Target, a ribonuclease P protein component from Spirochaeta thermophila: MKRSLTKKERLARPKDIQRLFLEGRKVRVKGAGLTFIENGRDYCRILFVVPRSIKSKVERNRLKRVARECVRLQKDLLPPGYDLALILFPGDYLYEARMEQFRSLLKAAELVGEMDRIS

Starting binder, an antibody Fv: VH: QVQLVQSGAEVKKPGSSVKVSCKASGYTFTNYAMNWVRQAPGQGLEWMGEIDPEKDKTYYNEKFKAKATITADKSTSTAYMELSSLRSEDTAVYYCARYLGPGSPAFDYWGQGTTVTVSS VL: DIQMTQSPSSLSASVGDRVTITCRASQDIKKRLNWYQQKPGKAPKLLIYYAKVLQSGVPSRFSGSGSGTDFTFTISSLQPEDIATYFCQQSYKSPLTFGGGTKVEIK

Here is the predicted structure of the unmutated complex.
């Protein structure tokens, strides 16, 4: 299965990002947050966010890289048609815990159904 | 080419059992859940249950939990459904169907169906 | 269990007509609603998933819409090969449930 994030799947335009944060729904779990809104397309667009409290450029880039990998490897869990922003909060979390944080956010957002546990 | 090929039609007497097979090809069998759906004559569709062949874990519609036993054999890429204590109301076409996945929560490929007729 | 109420149970229309089928869920299923086509003696074929996404290879005259409890399936211009029974199906909660079907015939 091909697990990549293409250019069209990037949420980049300032007005689209502003709409997401002004009008989107927000959910949180320990260590991570997700903001999301329907976009009217048949695919998702995603933004990776780092808290402003993280000043180190190295640490900011590391968190974005981890967030991107969590989504890339679990891309088939996303229903079509959402703009999303994923934020990873700092903490001593192993890679598998970050992967579970993303899945837990999808459950909290009601973006997965009961039957999706099977796949 | 994804293909689901089911075993042939069965005529059974009440009280007996039947085991329907569904052989998968053209994809990695353990990557997708396999489902069973029945259609009684002139009736709609009823979901019976599913198996995750990687984890060998099954989930049943409670309506069919005492009637059906769903299994899979990873080495032959084949799913099975056994129906026990057959009654005339078990007469139906039984389909296997592949679950596409959580991003596309639908049955994208179906077997051709197996007709089970229960008559005395 | 989530009840799926489909209407009409049958309809008859001319080639080229716009055909509309509705499906109502007994509770909120978000957008987890699929549409299948079944021709006599054949297995169902997936047309639309997640309320409005066309399956690969499905002609653009087929469309779907809705969310929550009320969903609509449309054939914009009915063709002779569209004679079939159409089913909706929710994939939100176990047990998965189907609508009763809509038989579409040509006048």
């Amino acid at each position: 299965m091909k697990r990549s994030l293409t250019k069209k799947e990037r949420l980049a335009r300032p007005k689209d990002i502003q709409r997401l944060f002004l009008e989107g729904r927000k959910v949180r779990v320990k260590g991570a947050g997700l903001t999301f809104i329907e976009n009217g397309r048949d695919y998702c667009r995603i933004l990776f966010v780092v808290p402003r409290s993280i000043k180190s450029k190295v640490e900011r880039n590391r968190l974005k890289r981890v967030a991107r990998e969590c989504v890339r490897l679990q891309k088939d869990l996303l229903p079509p048609g959402y703009d999303l922003a994923l934020i990873l909060f700092p903490g001593d979390y192993l890679y598998e815990a970050r992967m579970e944080q993303f899945r837990s956010l999808l459950k909290a957002a009601e973006l997965v159904g009961e039957m999706d546990r099977i796949s | 080419q994804v293909q689901l090929v089911q075993s042939g039609a069965e005529v059974k007497k009440p009280g007996s059992s039947v085991k329907v097979s569904c052989k998968a090809s053209g994809y990695t069998f353990t990557n997708y859940a396999m489902n069973w759906v029945r259609q009684a004559p002139g009736q709609g569709l009823e979901w019976m249950g599913e198996i995750d062949p990687e984890k060998d874990k099954t989930y049943y519609n409670e309506k069919f939990k005492a009637k059906a036993t769903i299994t899979a054999d990873k080495s032959t890429s084949t799913a099975y459904m056994e129906l026990s204590s057959l009654r005339s109301e078990d007469t139906a076409v039984y389909y296997c169907a592949r679950y596409l996945g959580p991003g596309s929560p639908a049955f994208d490929y179906w077997g051709q169906g197996t007709t089970v007729t229960v008559s005395s | 269990d989530i009840q799926m109420t489909q209407s009409p149970s049958s309809l008859s229309a001319s080639v080229g007509d716009r055909v509309t089928i509705t499906c109502r869920a007994s509770q909120d299923i978000k957008k987890r609603l699929n549409w299948y086509q079944q021709k006599p003696g054949k297995a169902p074929k997936l047309l639309i998933y997640y309320a409005k996404v066309l399956q690969s290879g499905v002609p653009s005259r087929f469309s779907g819409s809705g969310s929550g409890t009320d969903f609509t399936f449309t054939i914009s211009s009915l063709q002779p090969e569209d004679i079939a029974t159409y089913f909706c199906q929710q994939s939100y909660k176990s047990p998965l449930t189907f609508g009763g079907g809509t038989k579409v015939e040509i006048k």

Heavy- and light-chain residues carry the prefixes H: and L:, while target residues have none. Numbering runs sequentially along each chain and follows no antibody convention. All structures and outcomes here are computed, and none has been confirmed by experiment.

The site spans three stretches of the target. One runs from the strand residue E38 into the loop G40–D42. Another leads from the helical D76 and L77 through the loop L78–G81 to Y82 on a strand. The last comprises the loop E110–G113, the helical E114–D116 and the loop residue R117. Together they mix acidic side chains with nonpolar patches. Each design is made from the current lead, initially the starting Fv, and compared with it.

## Design 1: H:G101→D

Substituting H:G101→D in CDR-H3 is expected to reduce affinity sharply. The glycine makes no steady contact with the target, and the aspartate variant cannot be placed on the site with confidence. Repulsion from nearby D76 is one possible cause. Another is that the loop needs a backbone conformation that glycine adopts more easily than other residues.

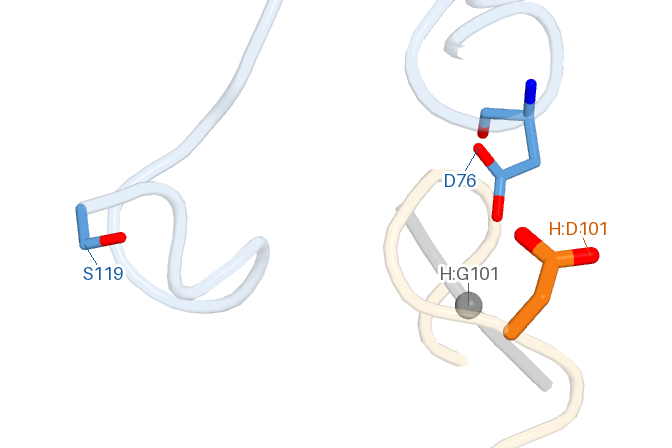
The H:G101→D substitution near D76 and S119, with the old side chain in gray, the new one in orange and target residues in blue. The close-ups each come from a single predicted structure, whose polar contacts are dashed; some don't hold up in repeat predictions, and the text doesn't count them.

## Design 2: H:E50→A + H:P105→N

The pair H:E50→A + H:P105→N is predicted to impair binding severely. In the lead, H:E50 of CDR-H2 only grazes M115, and H:P105 of CDR-H3 only grazes D116. The variant has no reliable bound arrangement. Such light contacts hardly explain the loss; removing a charge or loosening a proline-constrained loop could matter, but the two effects cannot be separated.

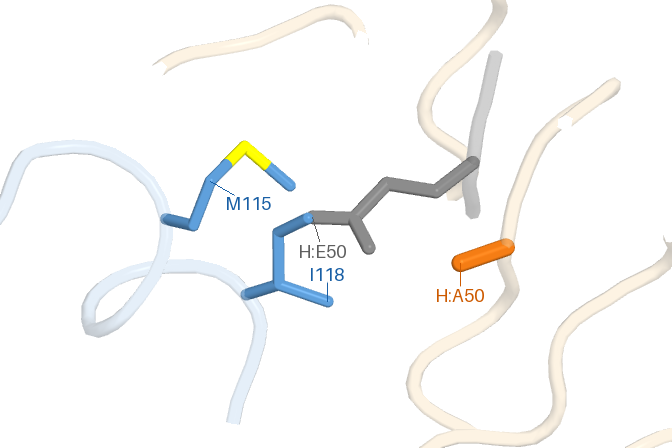
The H:E50→A substitution with target residues M115 and I118.

## Design 3: L:Y50→Q

With L:Y50→Q, affinity is expected to fall. The CDR-L2 tyrosine lies against P79 and P80, whereas the glutamine variant yields no dependable model of the complex. Proline rings stack well on aromatic faces, so a flexible, polar amide is probably a poor replacement here.

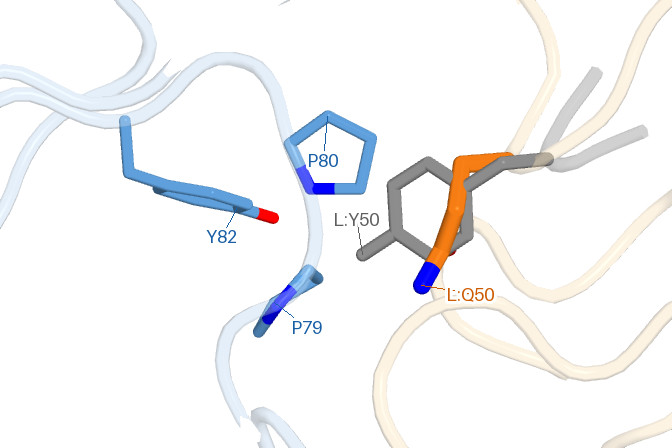
The L:Y50→Q substitution beside P79, P80 and Y82.

## Design 4: L:V53→Y

L:V53→Y, also in CDR-L2, is predicted to improve binding. Valine touches only P80. Tyrosine keeps that contact, extends to D42 and forms a hydrogen bond with the backbone of R41. The gain plausibly comes from a longer side chain with a polar tip bridging two target loops. This design becomes the current lead.

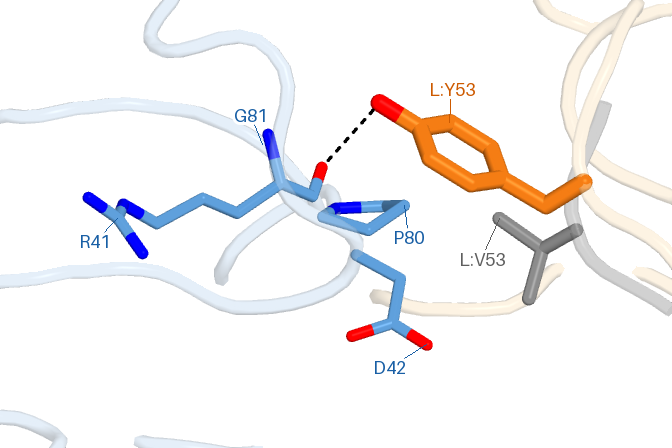
The L:V53→Y substitution among R41, D42, P80 and G81.

## Design 5: H:Y59→D + H:G101→I

A large drop in affinity is expected for H:Y59→D + H:G101→I. In the lead, H:Y59 of CDR-H2 rests against R117 and H:G101 brushes D76; the variant's placement is uncertain. Either substitution could be responsible. Still, both an acidic and a nonpolar replacement for H:G101 now appear in much weaker designs, which fits a need for glycine's small size or flexibility.

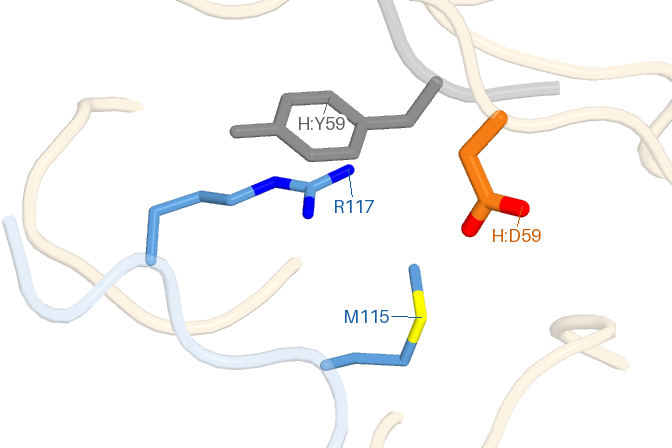
The H:Y59→D substitution near M115 and R117.

## Design 6: L:K93→E

The charge reversal L:K93→E in CDR-L3 is predicted to impair binding. Lysine makes only glancing contact with E114 and M115, but glutamate brings a negative charge close to E114. Elsewhere, L:K30 loses its packing and salt bridge with E110, while H:Y32 gains a contact with M1. Repulsion probably disturbs the light chain's fit, showing how a lightly engaged residue can matter through its charge.

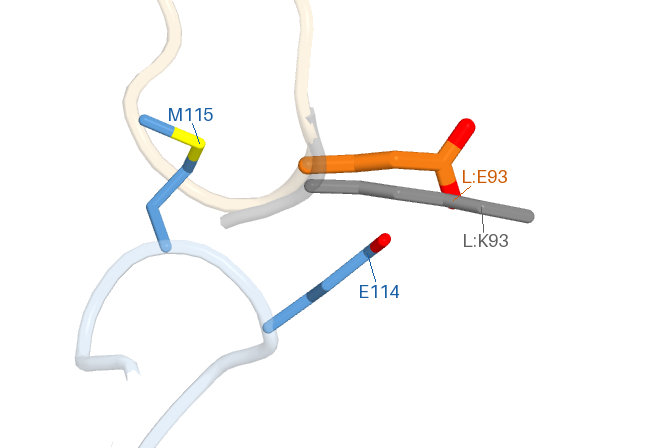
The L:K93→E substitution next to E114 and M115.

## Design 7: H:G103→L

H:G103→L is expected to reduce affinity greatly. This CDR-H3 glycine forms a backbone-to-backbone hydrogen bond with D76, and with leucine no trustworthy complex emerges. Leucine has the same backbone bonding groups, so the likely difficulty is that its side chain prevents the close approach or loop shape that the bond requires.

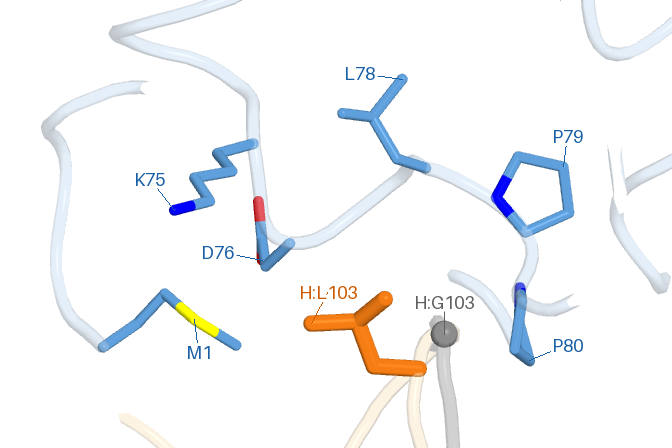
The H:G103→L substitution near D76, L78, P79 and P80.

## Design 8: L:L96→V

Shortening a CDR-L3 side chain through L:L96→V is predicted to improve binding. Valine contacts M115 just as leucine does, and H:Y99 now packs against that methionine too. The smaller residue may let M115 settle more snugly between the two antibody chains while keeping its surroundings nonpolar. The current lead now carries L:V96 along with L:Y53.

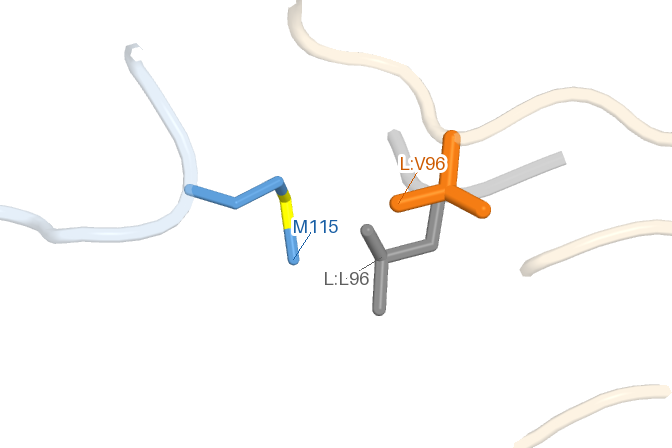
The L:L96→V substitution beside M115.

## Design 9: H:Y59→V

On its own, H:Y59→V is expected to reduce affinity. Tyrosine packs against R117, whereas valine has no lasting contact with the target. The salt bridge that H:E50 makes with R117 in the current lead also disappears. An aromatic face suits arginine's flat, charged end, and it may hold R117 in position for the glutamate.

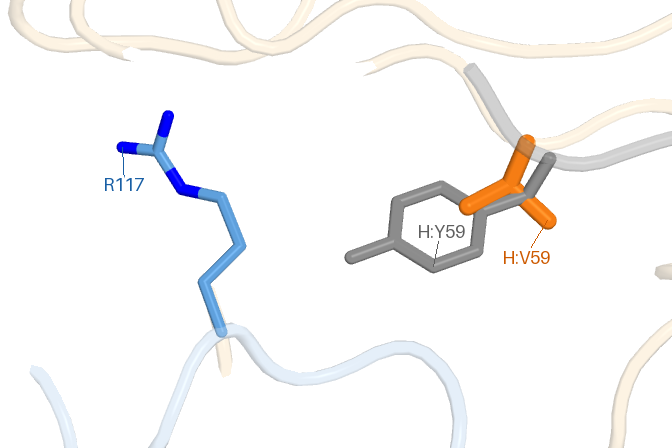
The H:Y59→V substitution near R117.

## Design 10: H:Y59→H

For H:Y59→H, predicted binding is essentially unchanged. Histidine lies against R117 as tyrosine does. Taken with the valine result, this suggests that a flat ring matters more here than the tyrosine hydroxyl. With no clear gain, the lead keeps H:Y59.

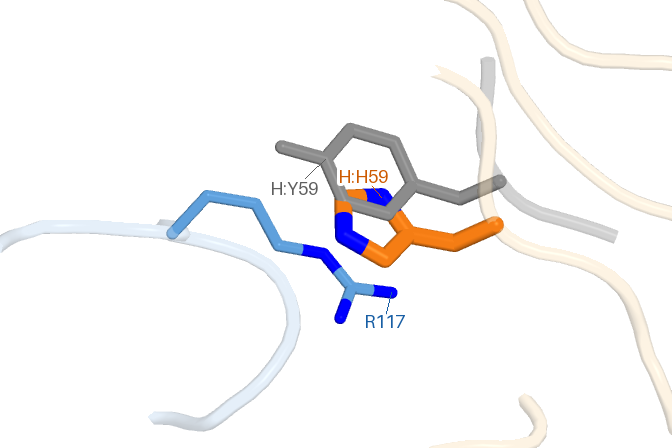
The H:Y59→H substitution beside R117.

## Design 11: H:S104→Q

Affinity is expected to be enhanced by H:S104→Q. Neither serine nor glutamine at this CDR-H3 position touches the target consistently, so the contacts do not explain the gain. An indirect effect on loop shape is possible. The substitution joins L:Y53 and L:V96 in the current lead.

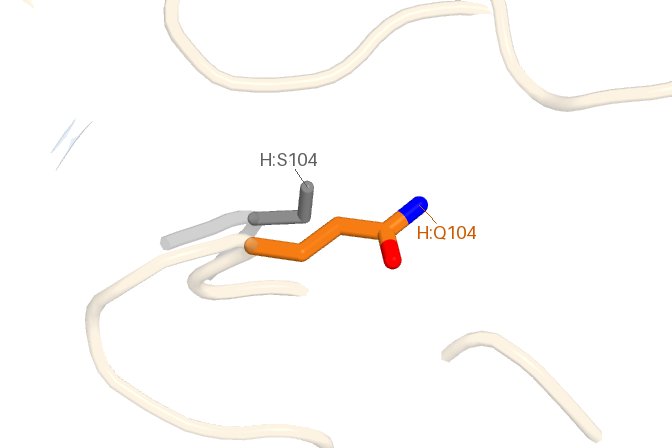
The H:S104→Q substitution, with no target residue close enough to be drawn.

## Design 12: L:Y49→F

The framework substitution L:Y49→F leaves expected affinity about the same. Either ring only skims P80, so the hydroxyl appears dispensable. L:R32 gains a contact with V112, but this brings no evident benefit, and the substitution is not carried forward.

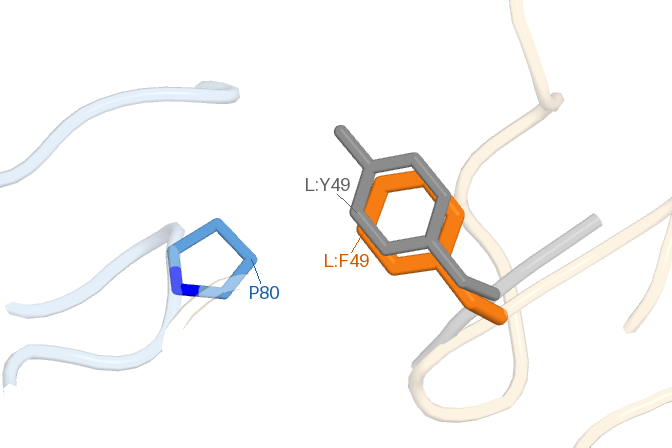
The L:Y49→F substitution near P80.

## Design 13: H:Y59→F + L:Y50→F

Removing two hydroxyls with H:Y59→F + L:Y50→F is predicted to impair binding. H:F59 still lies against R117, and L:F50 against P79 and P80. However, the packing and hydrogen bond that L:Y50 makes with Y82 in the current lead are lost, while L:R32 again picks up V112. Since position H:59 tolerates histidine, the light-chain change is the likelier cause, although this design does not isolate it.

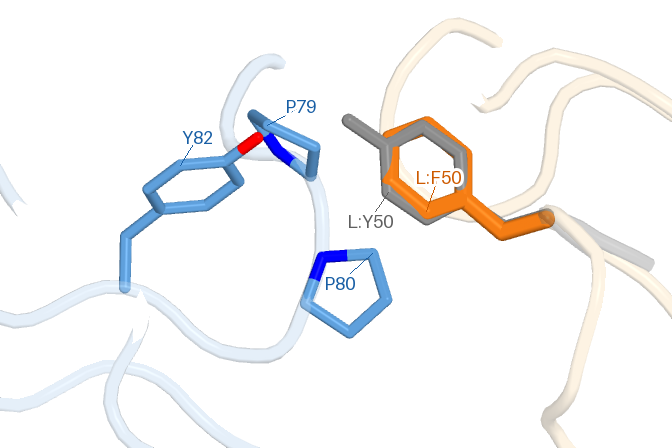
The L:Y50→F substitution beside P79, P80 and Y82.

## Design 14: L:K30→I

L:K30→I in CDR-L1 is expected to reduce affinity. Lysine both packs against E110 and forms a salt bridge with it, while isoleucine retains only the packing. The positive charge therefore seems to be the valuable feature, as a hydrocarbon side chain offers a carboxylate no partner.

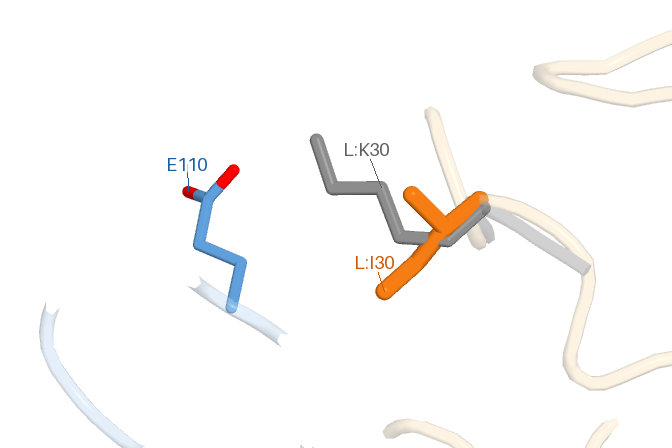
The L:K30→I substitution next to E110.

## Design 15: L:Y53→H + L:Y92→F

Together, L:Y53→H + L:Y92→F are predicted to improve binding. Histidine stays against P80 and exchanges tyrosine's hydrogen bond to the R41 backbone, and its packing on D42, for a hydrogen bond to D42. In CDR-L3, phenylalanine preserves both the packing on G113 and the backbone-to-backbone hydrogen bond with E114. L:R32 also gains contact with V112. The new bond to D42 is an attractive explanation, but neither substitution is tested alone. Both enter the current lead.

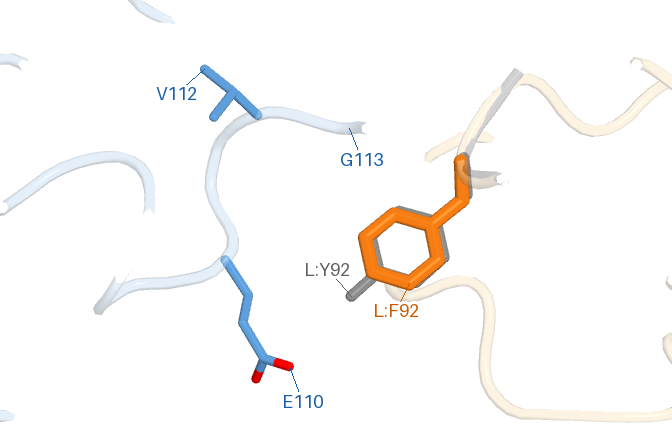
The L:Y92→F substitution with E110, V112 and G113.

## Design 16: H:P102→G + L:S94→R

Binding is predicted to be strongly impaired by H:P102→G + L:S94→R. The CDR-H3 proline sits against L77, V112 and D116, whereas glycine merely brushes D76, L77, L78 and D116. In CDR-L3, arginine keeps serine's backbone hydrogen bond to E114, adds a bond to that residue's backbone and touches M115.

The surroundings shift as well. H:E50 gains contact with M115 and L:R32 bonds to the L111 backbone, but H:W47 loses M115, H:Y59 loses R117 and L:F92 loses G113. Loss of the rigid proline or crowding by arginine could each be responsible. In either case, added hydrogen bonds do not appear to compensate for disrupted packing.

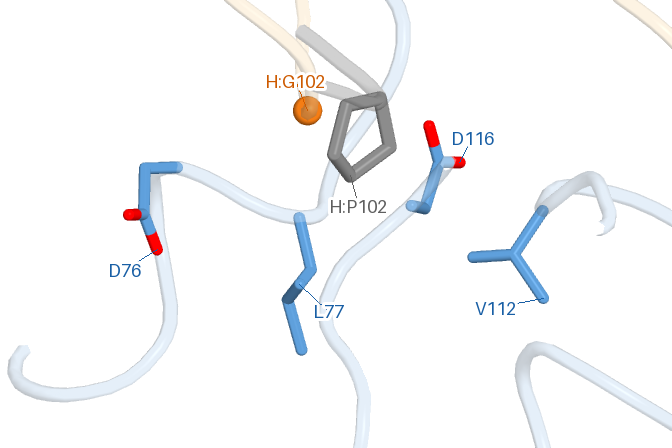
The H:P102→G substitution among D76, L77, V112 and D116.

## Design 17: H:Y99→H

H:Y99→H is expected to reduce affinity markedly. The CDR-H3 tyrosine packs against M115 and hydrogen-bonds to D116, but the shorter histidine holds no steady contact. H:P102 moves from L77 and D116 to D76, H:Q104 bonds to the L78 backbone, H:P105 meets M115, and L:K31 loses its packing on E38. This rearrangement suggests that tyrosine's reach helps position the whole loop.

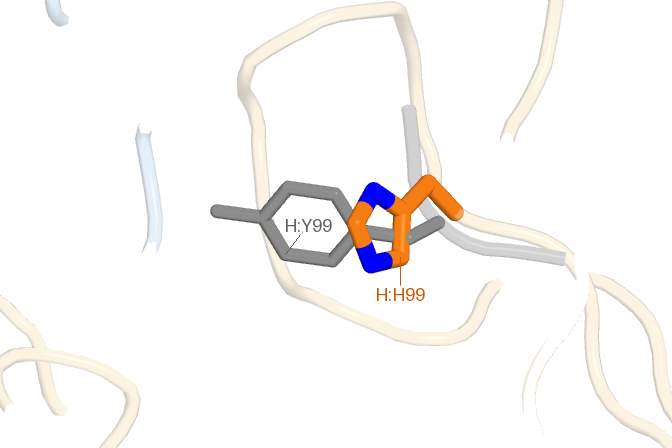
The H:Y99→H substitution, with the old binder laid onto the new pose and no target residue close enough to be drawn.

## The resulting Fv

Design 15 is the best overall. It differs from the start by H:S104→Q + L:V53→H + L:Y92→F + L:L96→V, has a confidently modelled interface and is predicted to bind far better.

Final sequence: VH: QVQLVQSGAEVKKPGSSVKVSCKASGYTFTNYAMNWVRQAPGQGLEWMGEIDPEKDKTYYNEKFKAKATITADKSTSTAYMELSSLRSEDTAVYYCARYLGPGQPAFDYWGQGTTVTVSS VL: DIQMTQSPSSLSASVGDRVTITCRASQDIKKRLNWYQQKPGKAPKLLIYYAKHLQSGVPSRFSGSGSGTDFTFTISSLQPEDIATYFCQQSFKSPVTFGGGTKVEIK

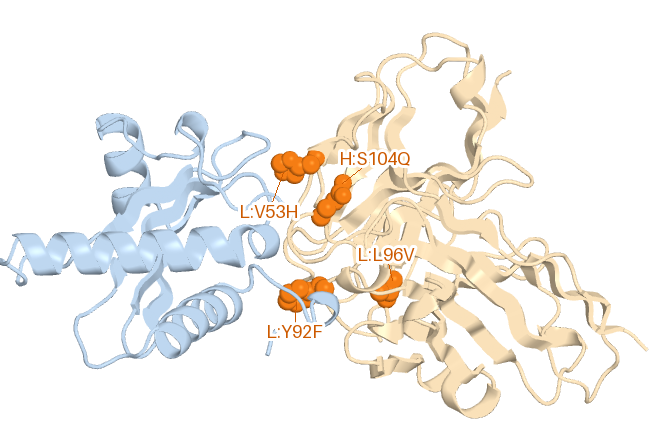
The whole final complex, with the target in pale blue, the binder in pale orange and side chains that differ from the start as orange spheres.

## What the target wants

Around M115 and D116, the predictions favor close packing from H:W47, a compact valine at L:96 and a tyrosine at H:99 long enough to hydrogen-bond to the aspartate. They also favor keeping glycine at H:101 and H:103 near D76, with H:P102 against L77 and V112. Glutamine is preferred to serine at H:104, for reasons the contacts leave open.

The exposed acids are best met by positive charges: L:K30 at E110, L:K31 and L:K52 at E38, L:R32 at D116 and L:K93 beside E114, although only L:30 and L:93 are tested directly. R117 suits an aromatic ring at H:59, with H:E50 as its charged partner. At P79 and P80, the favored residues are tyrosine at L:50, which also bonds to Y82, and a polar ring at L:53 that reaches R41 or D42. The backbones of L:F92 and L:S94 supply hydrogen bonds to E114.

The predictions argue against replacing the CDR-H3 glycines, shortening H:Y99, placing an acid beside E114, removing the charge facing E110, or giving up the rings that meet R117 and the target's prolines.